Target, a dinitrogenase iron-molybdenum cofactor biosynthesis domain-containing protein from Desulfitobacterium: MLAAFASKDGKFVSQHFGHSPCFYIVEINEESYAWTFAERRENSPPCRFGEHDDQTFADSISLLSDCQVLFVVKVGSYAKAVLQRHNVQVLEMTGFIEDILAGYISYLKKQKERRAHHKH

Starting design, a 64-residue minibinder: NNEERKAFDKTMKGLQKRQDKLLKQFEALFAKGTESPKTQKKLAKLQRKLTKVANKIFDAVAAA

Structure prediction before any mutation:
């Protein structure tokens, strides 16, 4: 699975969705929970002075459409709704990417345990 | 239910405000330089606080 982080430097989440110049993409193995840095994706921020259009916004959404989760400091209600319709979980938070990854992986393990409790 | 949603939103808003405050403190201190042992201790303390708040956010998300 792919996780996206709104970051300038690849160290911590510091960016609002509308102003992020790029996204850092991490691949998480769903069996081992090992992760690796996959790539940095360049973005044209949809919210610039005097400029906000649907196409720039759609481009940013499309850039993340293969990701399962986005970590961002803030996101507008409209953008969040569109991302969630594309099956991208949106978590508004800040902090070090490695700390966020450790917490997220623990969360994924708990969700897997909950599903296993509803045995088929 | 509406009461559970309001409680979750209030909890998340409080944790997110604390993260924002801690990150701003970290960034301001980091920008002054990291050569001093005293500064390094302060940065480590702020990082530990950020880790604790992140874990509280994931706990809240898991319980929702």
């Amino acid at each position: 699975m792919l996780a996206a982080f709104a970051s300038k430097d690849g160290k911590f989440v510091s960016q609002h969705f509308g102003h992020s110049p790029c996204f850092y993409i991490v691949e998480i193995n769903e069996e081992s929970y090992a992760w690796t840095f996959a790539e940095r994706r360049e973005n044209s921020p949809p919210c610039r002075f005097g400029e906000h259009d649907d196409q720039t916004f759609a481009d940013s959404i499309s850039l993340l459409s293969d990701c399962q989760v986005l970590f961002v400091v803030k996101v507008g209600s409209y953008a969040k709704a569109v991302l969630q319709r594309h099956n991208v979980q949106v978590l508004e938070m800040t902090g070090f990417i490695e700390d966020i990854l450790a917490g997220y992986i623990s969360y994924l393990k708990k969700q897997k345990e909950r599903r296993a409790h509803h045995k088929h | 239910n509406n009461e559970e949603r309001k409680a979750f939103d209030k909890t998340m808003k409080g944790l997110q405000k604390r993260q924002d405050k801690l990150l701003k403190q970290f960034e301001a201190l980091f920008a002054k330089g990291t050569e001093s042992p005293k500064t390094q201790k302060k940065l480590a303390k702020l990082q530990r606080k950020l880790t604790k708040v992140a874990n509280k956010i994931f706990d809240a998300v898991a319980a929702a």

The binder's first helix lies against target residues F12, E92, T94 and F96. Its second runs past F96 and M93 and along a target helix bearing D99, Y107 and K110. All structures and binding effects here are computed, not measured. Each step mutates the incumbent, the best design so far.

## Step 1: A54→D

Binder A54, on helix 2, only grazes target M93. Does A54→D make this a weaker binder?

Prediction: Yes, far weaker, with no reliable bound pose. Aspartate probably brings a charge too close to a nonpolar surface.

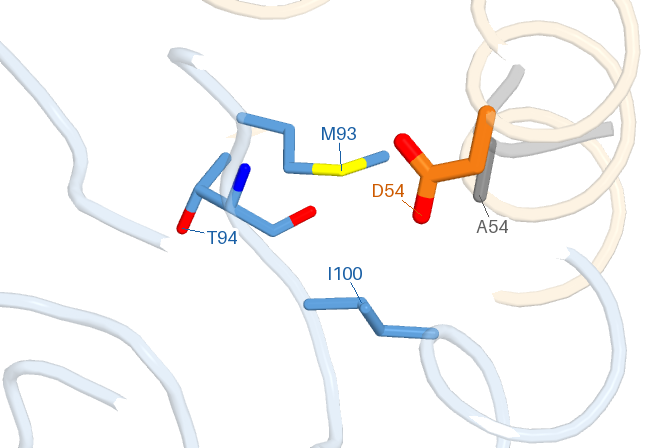
A54→D with target M93, T94 and I100, showing the old side chain in gray, the new in orange and target residues in blue. In every panel, a dashed line is a polar contact in that particular model; the description keeps to bonds found in a majority of the models.

## Step 2: Q19→L/T51→H

Binder Q19 rests against target T94 and hydrogen-bonds to its backbone, while binder T51 hydrogen-bonds to target D99. How does Q19→L/T51→H fare against the incumbent?

Prediction: It fares far worse and cannot be placed with confidence. Leucine's side chain cannot hydrogen-bond and histidine may crowd D99, so either could be responsible.

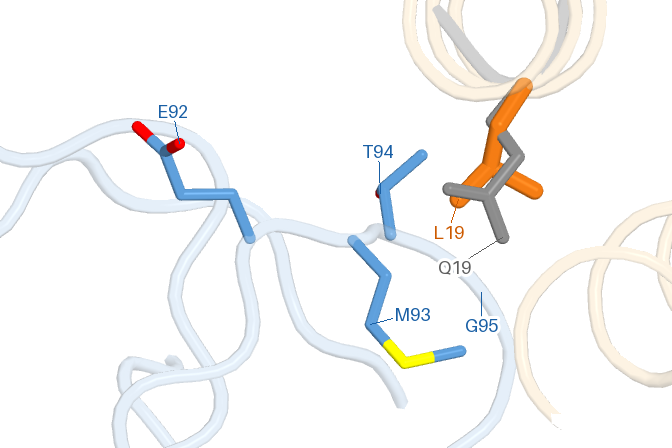
Q19→L, laid onto the earlier design's pose, with target E92, M93, T94 and G95.

## Step 3: E27→W/N55→L

Binder E27 leans on target F12, and binder N55 brushes target G103. Does E27→W/N55→L loosen the binder's hold?

Prediction: Yes, the hold is reduced, and the pose becomes uncertain. Tryptophan's bulk or the loss of polar N55 might matter, but no contacts settle it.

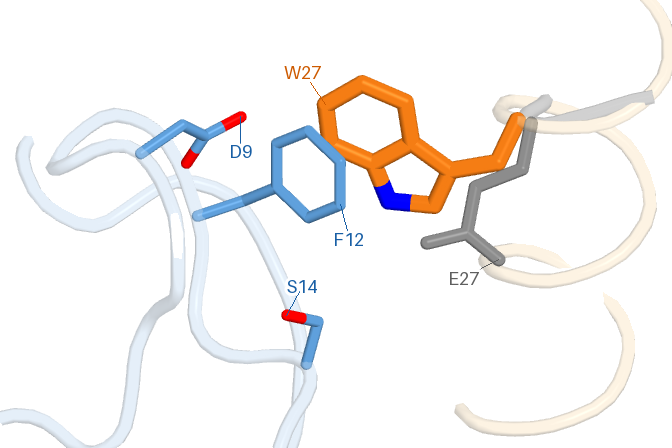
E27→W, laid onto the earlier design's pose, with target D9, F12 and S14.

## Step 4: K45→R

Binder K45, on helix 2, has no lasting contact with the target. Does K45→R weaken binding?

Prediction: No, binding is about unchanged, and the incumbent stays. Arginine keeps the charge and likewise finds no partner.

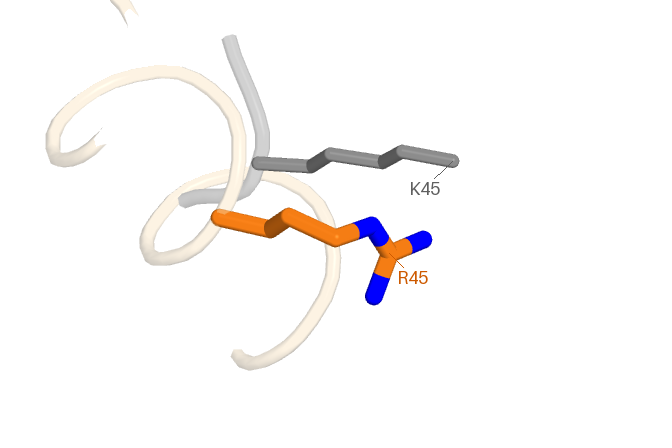
K45→R, with no target residue near enough to draw.

## Step 5: A54→Y/F58→S

Binder A54 skims target M93, while binder F58 nestles among target F71, M93, I100, G103, Y104 and Y107. How does A54→Y/F58→S compare with the incumbent?

Prediction: It fares far worse, and no dependable pose emerges. Serine probably leaves a hydrophobic pocket empty, though tyrosine may also be too large for position 54.

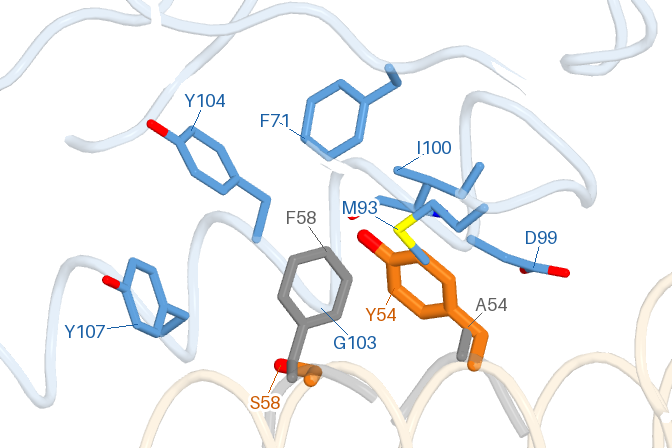
A54→Y/F58→S, laid onto the earlier design's pose, with target residues including F71, M93, I100 and Y107.

## Step 6: Q47→R

Binder Q47, on helix 2, lies against target F96. Does Q47→R reduce the hold on the target?

Prediction: No, the hold becomes far firmer, and this variant is the new incumbent. R47 keeps the F96 contact and adds a salt bridge to target D99. Arginine seems to suit both neighbours, offering a long stem to the ring and a positive tip to the acid. Elsewhere, binder L50 reaches target F12, and binder Q16 loses its hydrogen bond to the backbone of target E92.

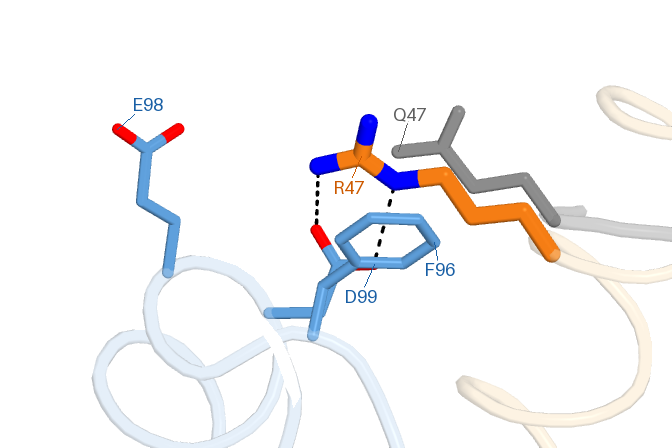
Q47→R with target F96, E98 and D99.

## Step 7: I57→N

Binder I57, on helix 2, touches target M93. Does I57→N make a weaker binder?

Prediction: No, binding is much the same, so I57 stays. N57 still touches M93. Binder Q16 gains a hydrogen bond to target E92, binder Q19 switches from the T94 backbone to that of E92, and binder L50 meets target T94. These shifts may offset any lost hydrophobic packing.

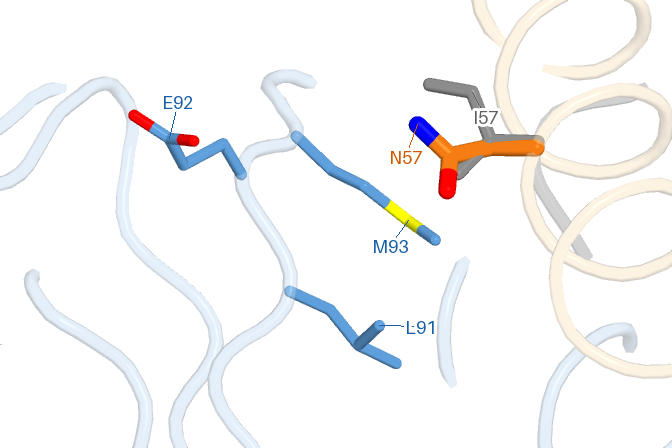
I57→N with target L91, E92 and M93.

## Step 8: A64→D

A64, the binder's last residue, has no stable target partner. How does A64→D fare?

Prediction: About equally, and it is not kept. Aspartate finds no partner either, presumably leaving its charge in water.

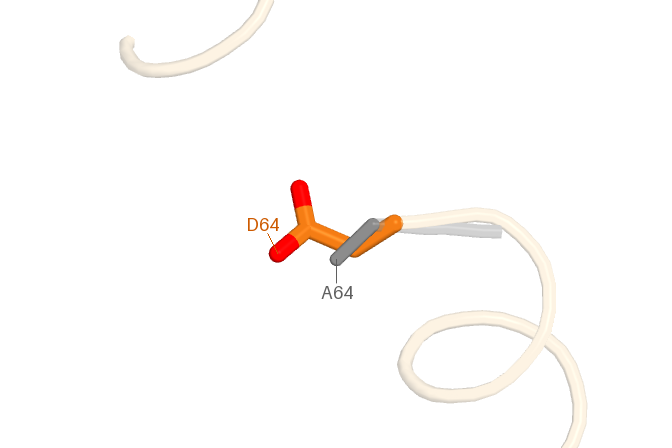
A64→D, with no target residue near enough to draw.

## Step 9: A44→E/T51→A

On binder helix 2, A44 makes no regular target contact, while T51 hydrogen-bonds to target D99. Does A44→E/T51→A loosen the hold?

Prediction: No, the hold is essentially unaffected, and the incumbent stands. E44 stays unengaged, and A51 rests against D99 without the hydrogen bond, which appears dispensable here.

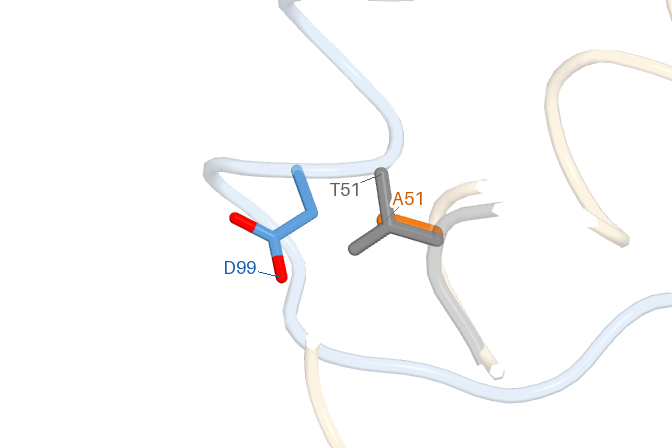
T51→A with target D99.

## Step 10: L23→D

Binder L23, on helix 1, sits against target F12. Does L23→D weaken binding?

Prediction: No, binding is roughly unchanged, and L23 stays. D23 touches target F12 and T94, and binder Q16 regains its bond to the target E92 backbone. That bond may compensate for placing a charge beside a nonpolar ring.

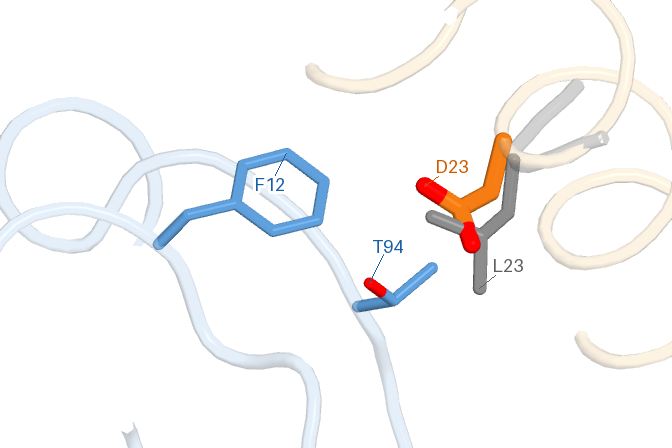
L23→D with target F12 and T94.

## Step 11: Q16→S

In the incumbent, Q16 on helix 1 only brushes target E92. How does Q16→S compare?

Prediction: It fares better and becomes the incumbent. S16 hydrogen-bonds to target K74, and binder Q19 adds a bond to the target E92 backbone. The shorter polar side chain may let this end of the helix settle more snugly.

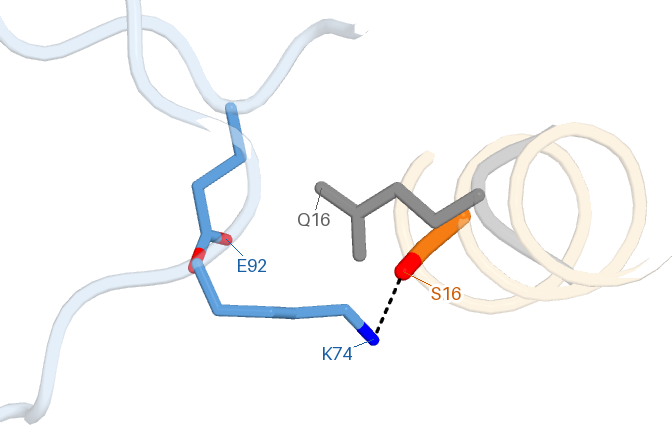
Q16→S with target K74 and E92.

## Step 12: L50→Y/A62→H

Binder L50 touches target F12. Binder A62 lies on target Y107, and its backbone hydrogen-bonds to target R114. Does L50→Y/A62→H reduce the hold?

Prediction: Yes, greatly, so neither is kept. Yet the old contacts persist: Y50 also reaches target T94 and G95, while H62 adds packing against target K110, Q111 and R114 and hydrogen bonds to the last two. The contacts do not explain the loss, though the larger rings may strain the fit.

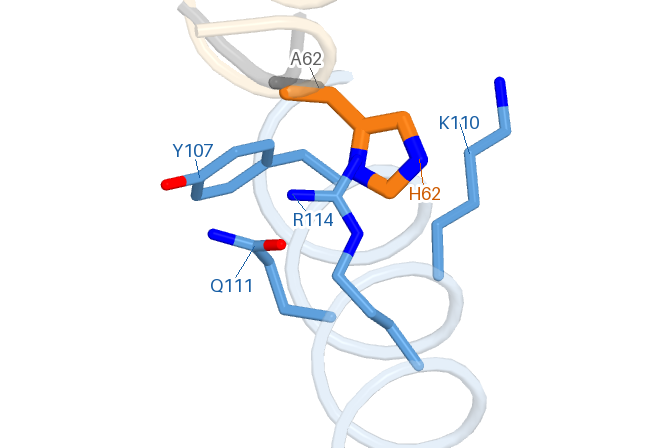
A62→H with target Y107, K110, Q111 and R114.

## Step 13: F26→V/E27→L

On binder helix 1, F26 touches target F12 and F96, while E27 now has no consistent partner. Does F26→V/E27→L make a weaker binder?

Prediction: No, a stronger one, and both mutations carry forward. V26 keeps only F12 and L27 stays unengaged, but binder F30 now meets both target rings, and binder L43 meets F96. The smaller valine may let these neighbours close in, although neither mutation is tested alone.

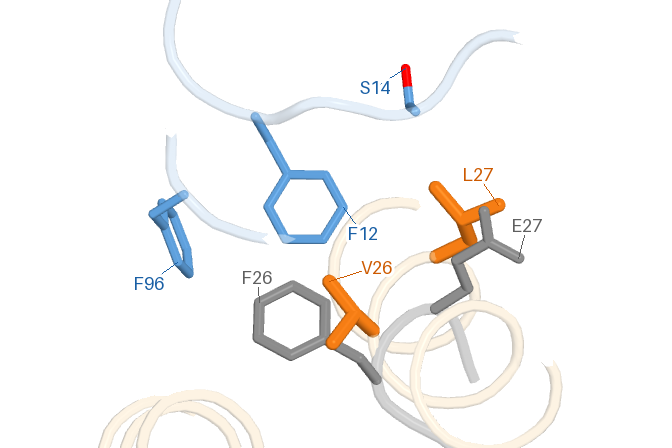
F26→V/E27→L with target F12, S14 and F96.

## Step 14: A28→K/F30→W

On binder helix 1, A28 lacks a steady partner, and F30 spans target F12 and F96. How does A28→K/F30→W fare?

Prediction: About equally, so the incumbent remains. K28 gains no contact and W30 touches the same rings, suggesting that either aromatic side chain serves.

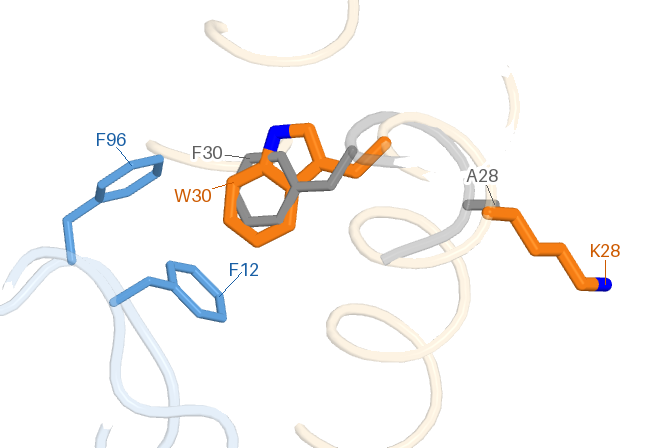
A28→K/F30→W with target F12 and F96.

## Step 15: V26→E

Binder V26 rests on target F12. Does V26→E loosen the hold?

Prediction: Yes, the hold is much reduced, and V26 stays. E26 touches target F12 and F96, but binder F30 loses F12 and binder L43 loses F96. A charge within this hydrophobic cluster probably disrupts it.

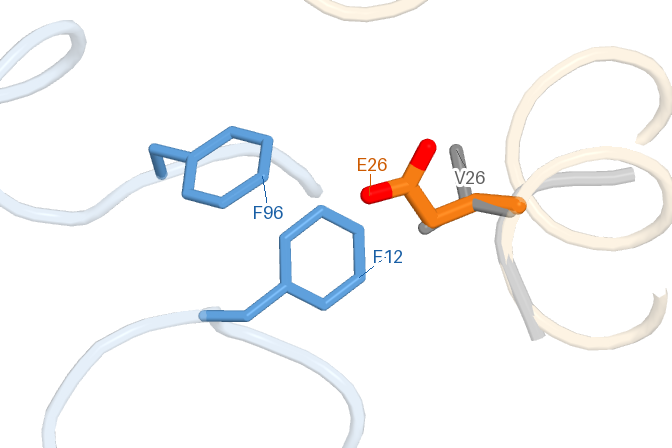
V26→E with target F12 and F96.

## Step 16: R47→K

Binder R47 lies along target F96 and D99, forming a salt bridge with the latter. Does R47→K weaken binding?

Prediction: No, binding is about unchanged, and R47 stays. Lysine keeps those contacts and also pairs with target E98. A long, positive side chain seems to be what counts.

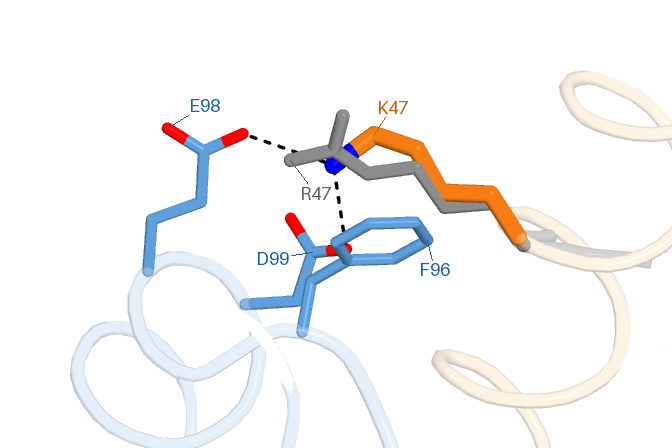
R47→K with target F96, E98 and D99.

## Step 17: T51→A

Binder T51 still hydrogen-bonds to target D99. How does T51→A alone fare against the incumbent?

Prediction: About equally, so T51 is retained. As in step 9, alanine simply touches D99, which may be adequately partnered by binder R47.

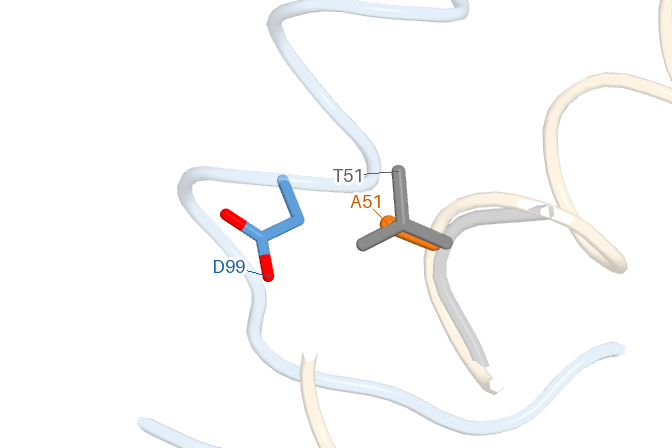
T51→A with target D99.

## What the predictions favor

The best design overall carries Q16→S/F26→V/E27→L/Q47→R and is predicted to bind far better than the start, with a confidently modelled interface.

Its sequence: NNEERKAFDKTMKGLSKRQDKLLKQVLALFAKGTESPKTQKKLAKLRRKLTKVANKIFDAVAAA

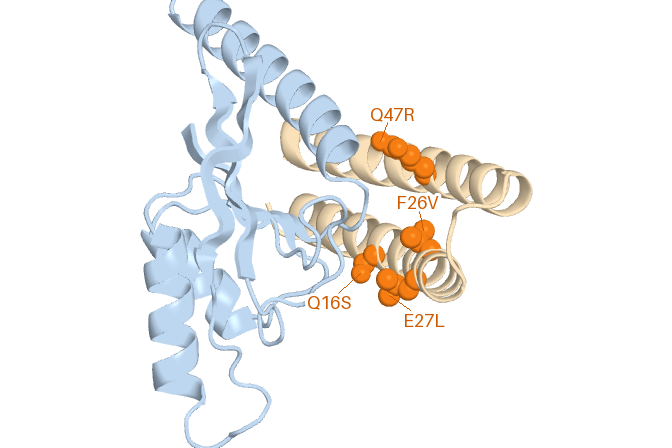
The whole final complex, with the target pale blue, the binder pale orange and side chains that differ from the start as orange spheres.

The predictions favor a long, positive side chain at binder position 47, beside target F96 and D99. Around target F12 and F96 they favor a hydrophobic cluster: binder V26, an aromatic at 30, L43 and L50. Small, polar S16 suits target K74, while binder Q19 bonds to the target backbone. Binder F58 fills the pocket by target F71, M93 and Y107, and binder D20 and D59 pair with target K74 and K110, respectively.

They disfavor acidic residues at binder positions 26 and 54. The pairs Q19→L/T51→H, E27→W/N55→L, A54→Y/F58→S and L50→Y/A62→H are also best avoided, though the blame within each is unresolved.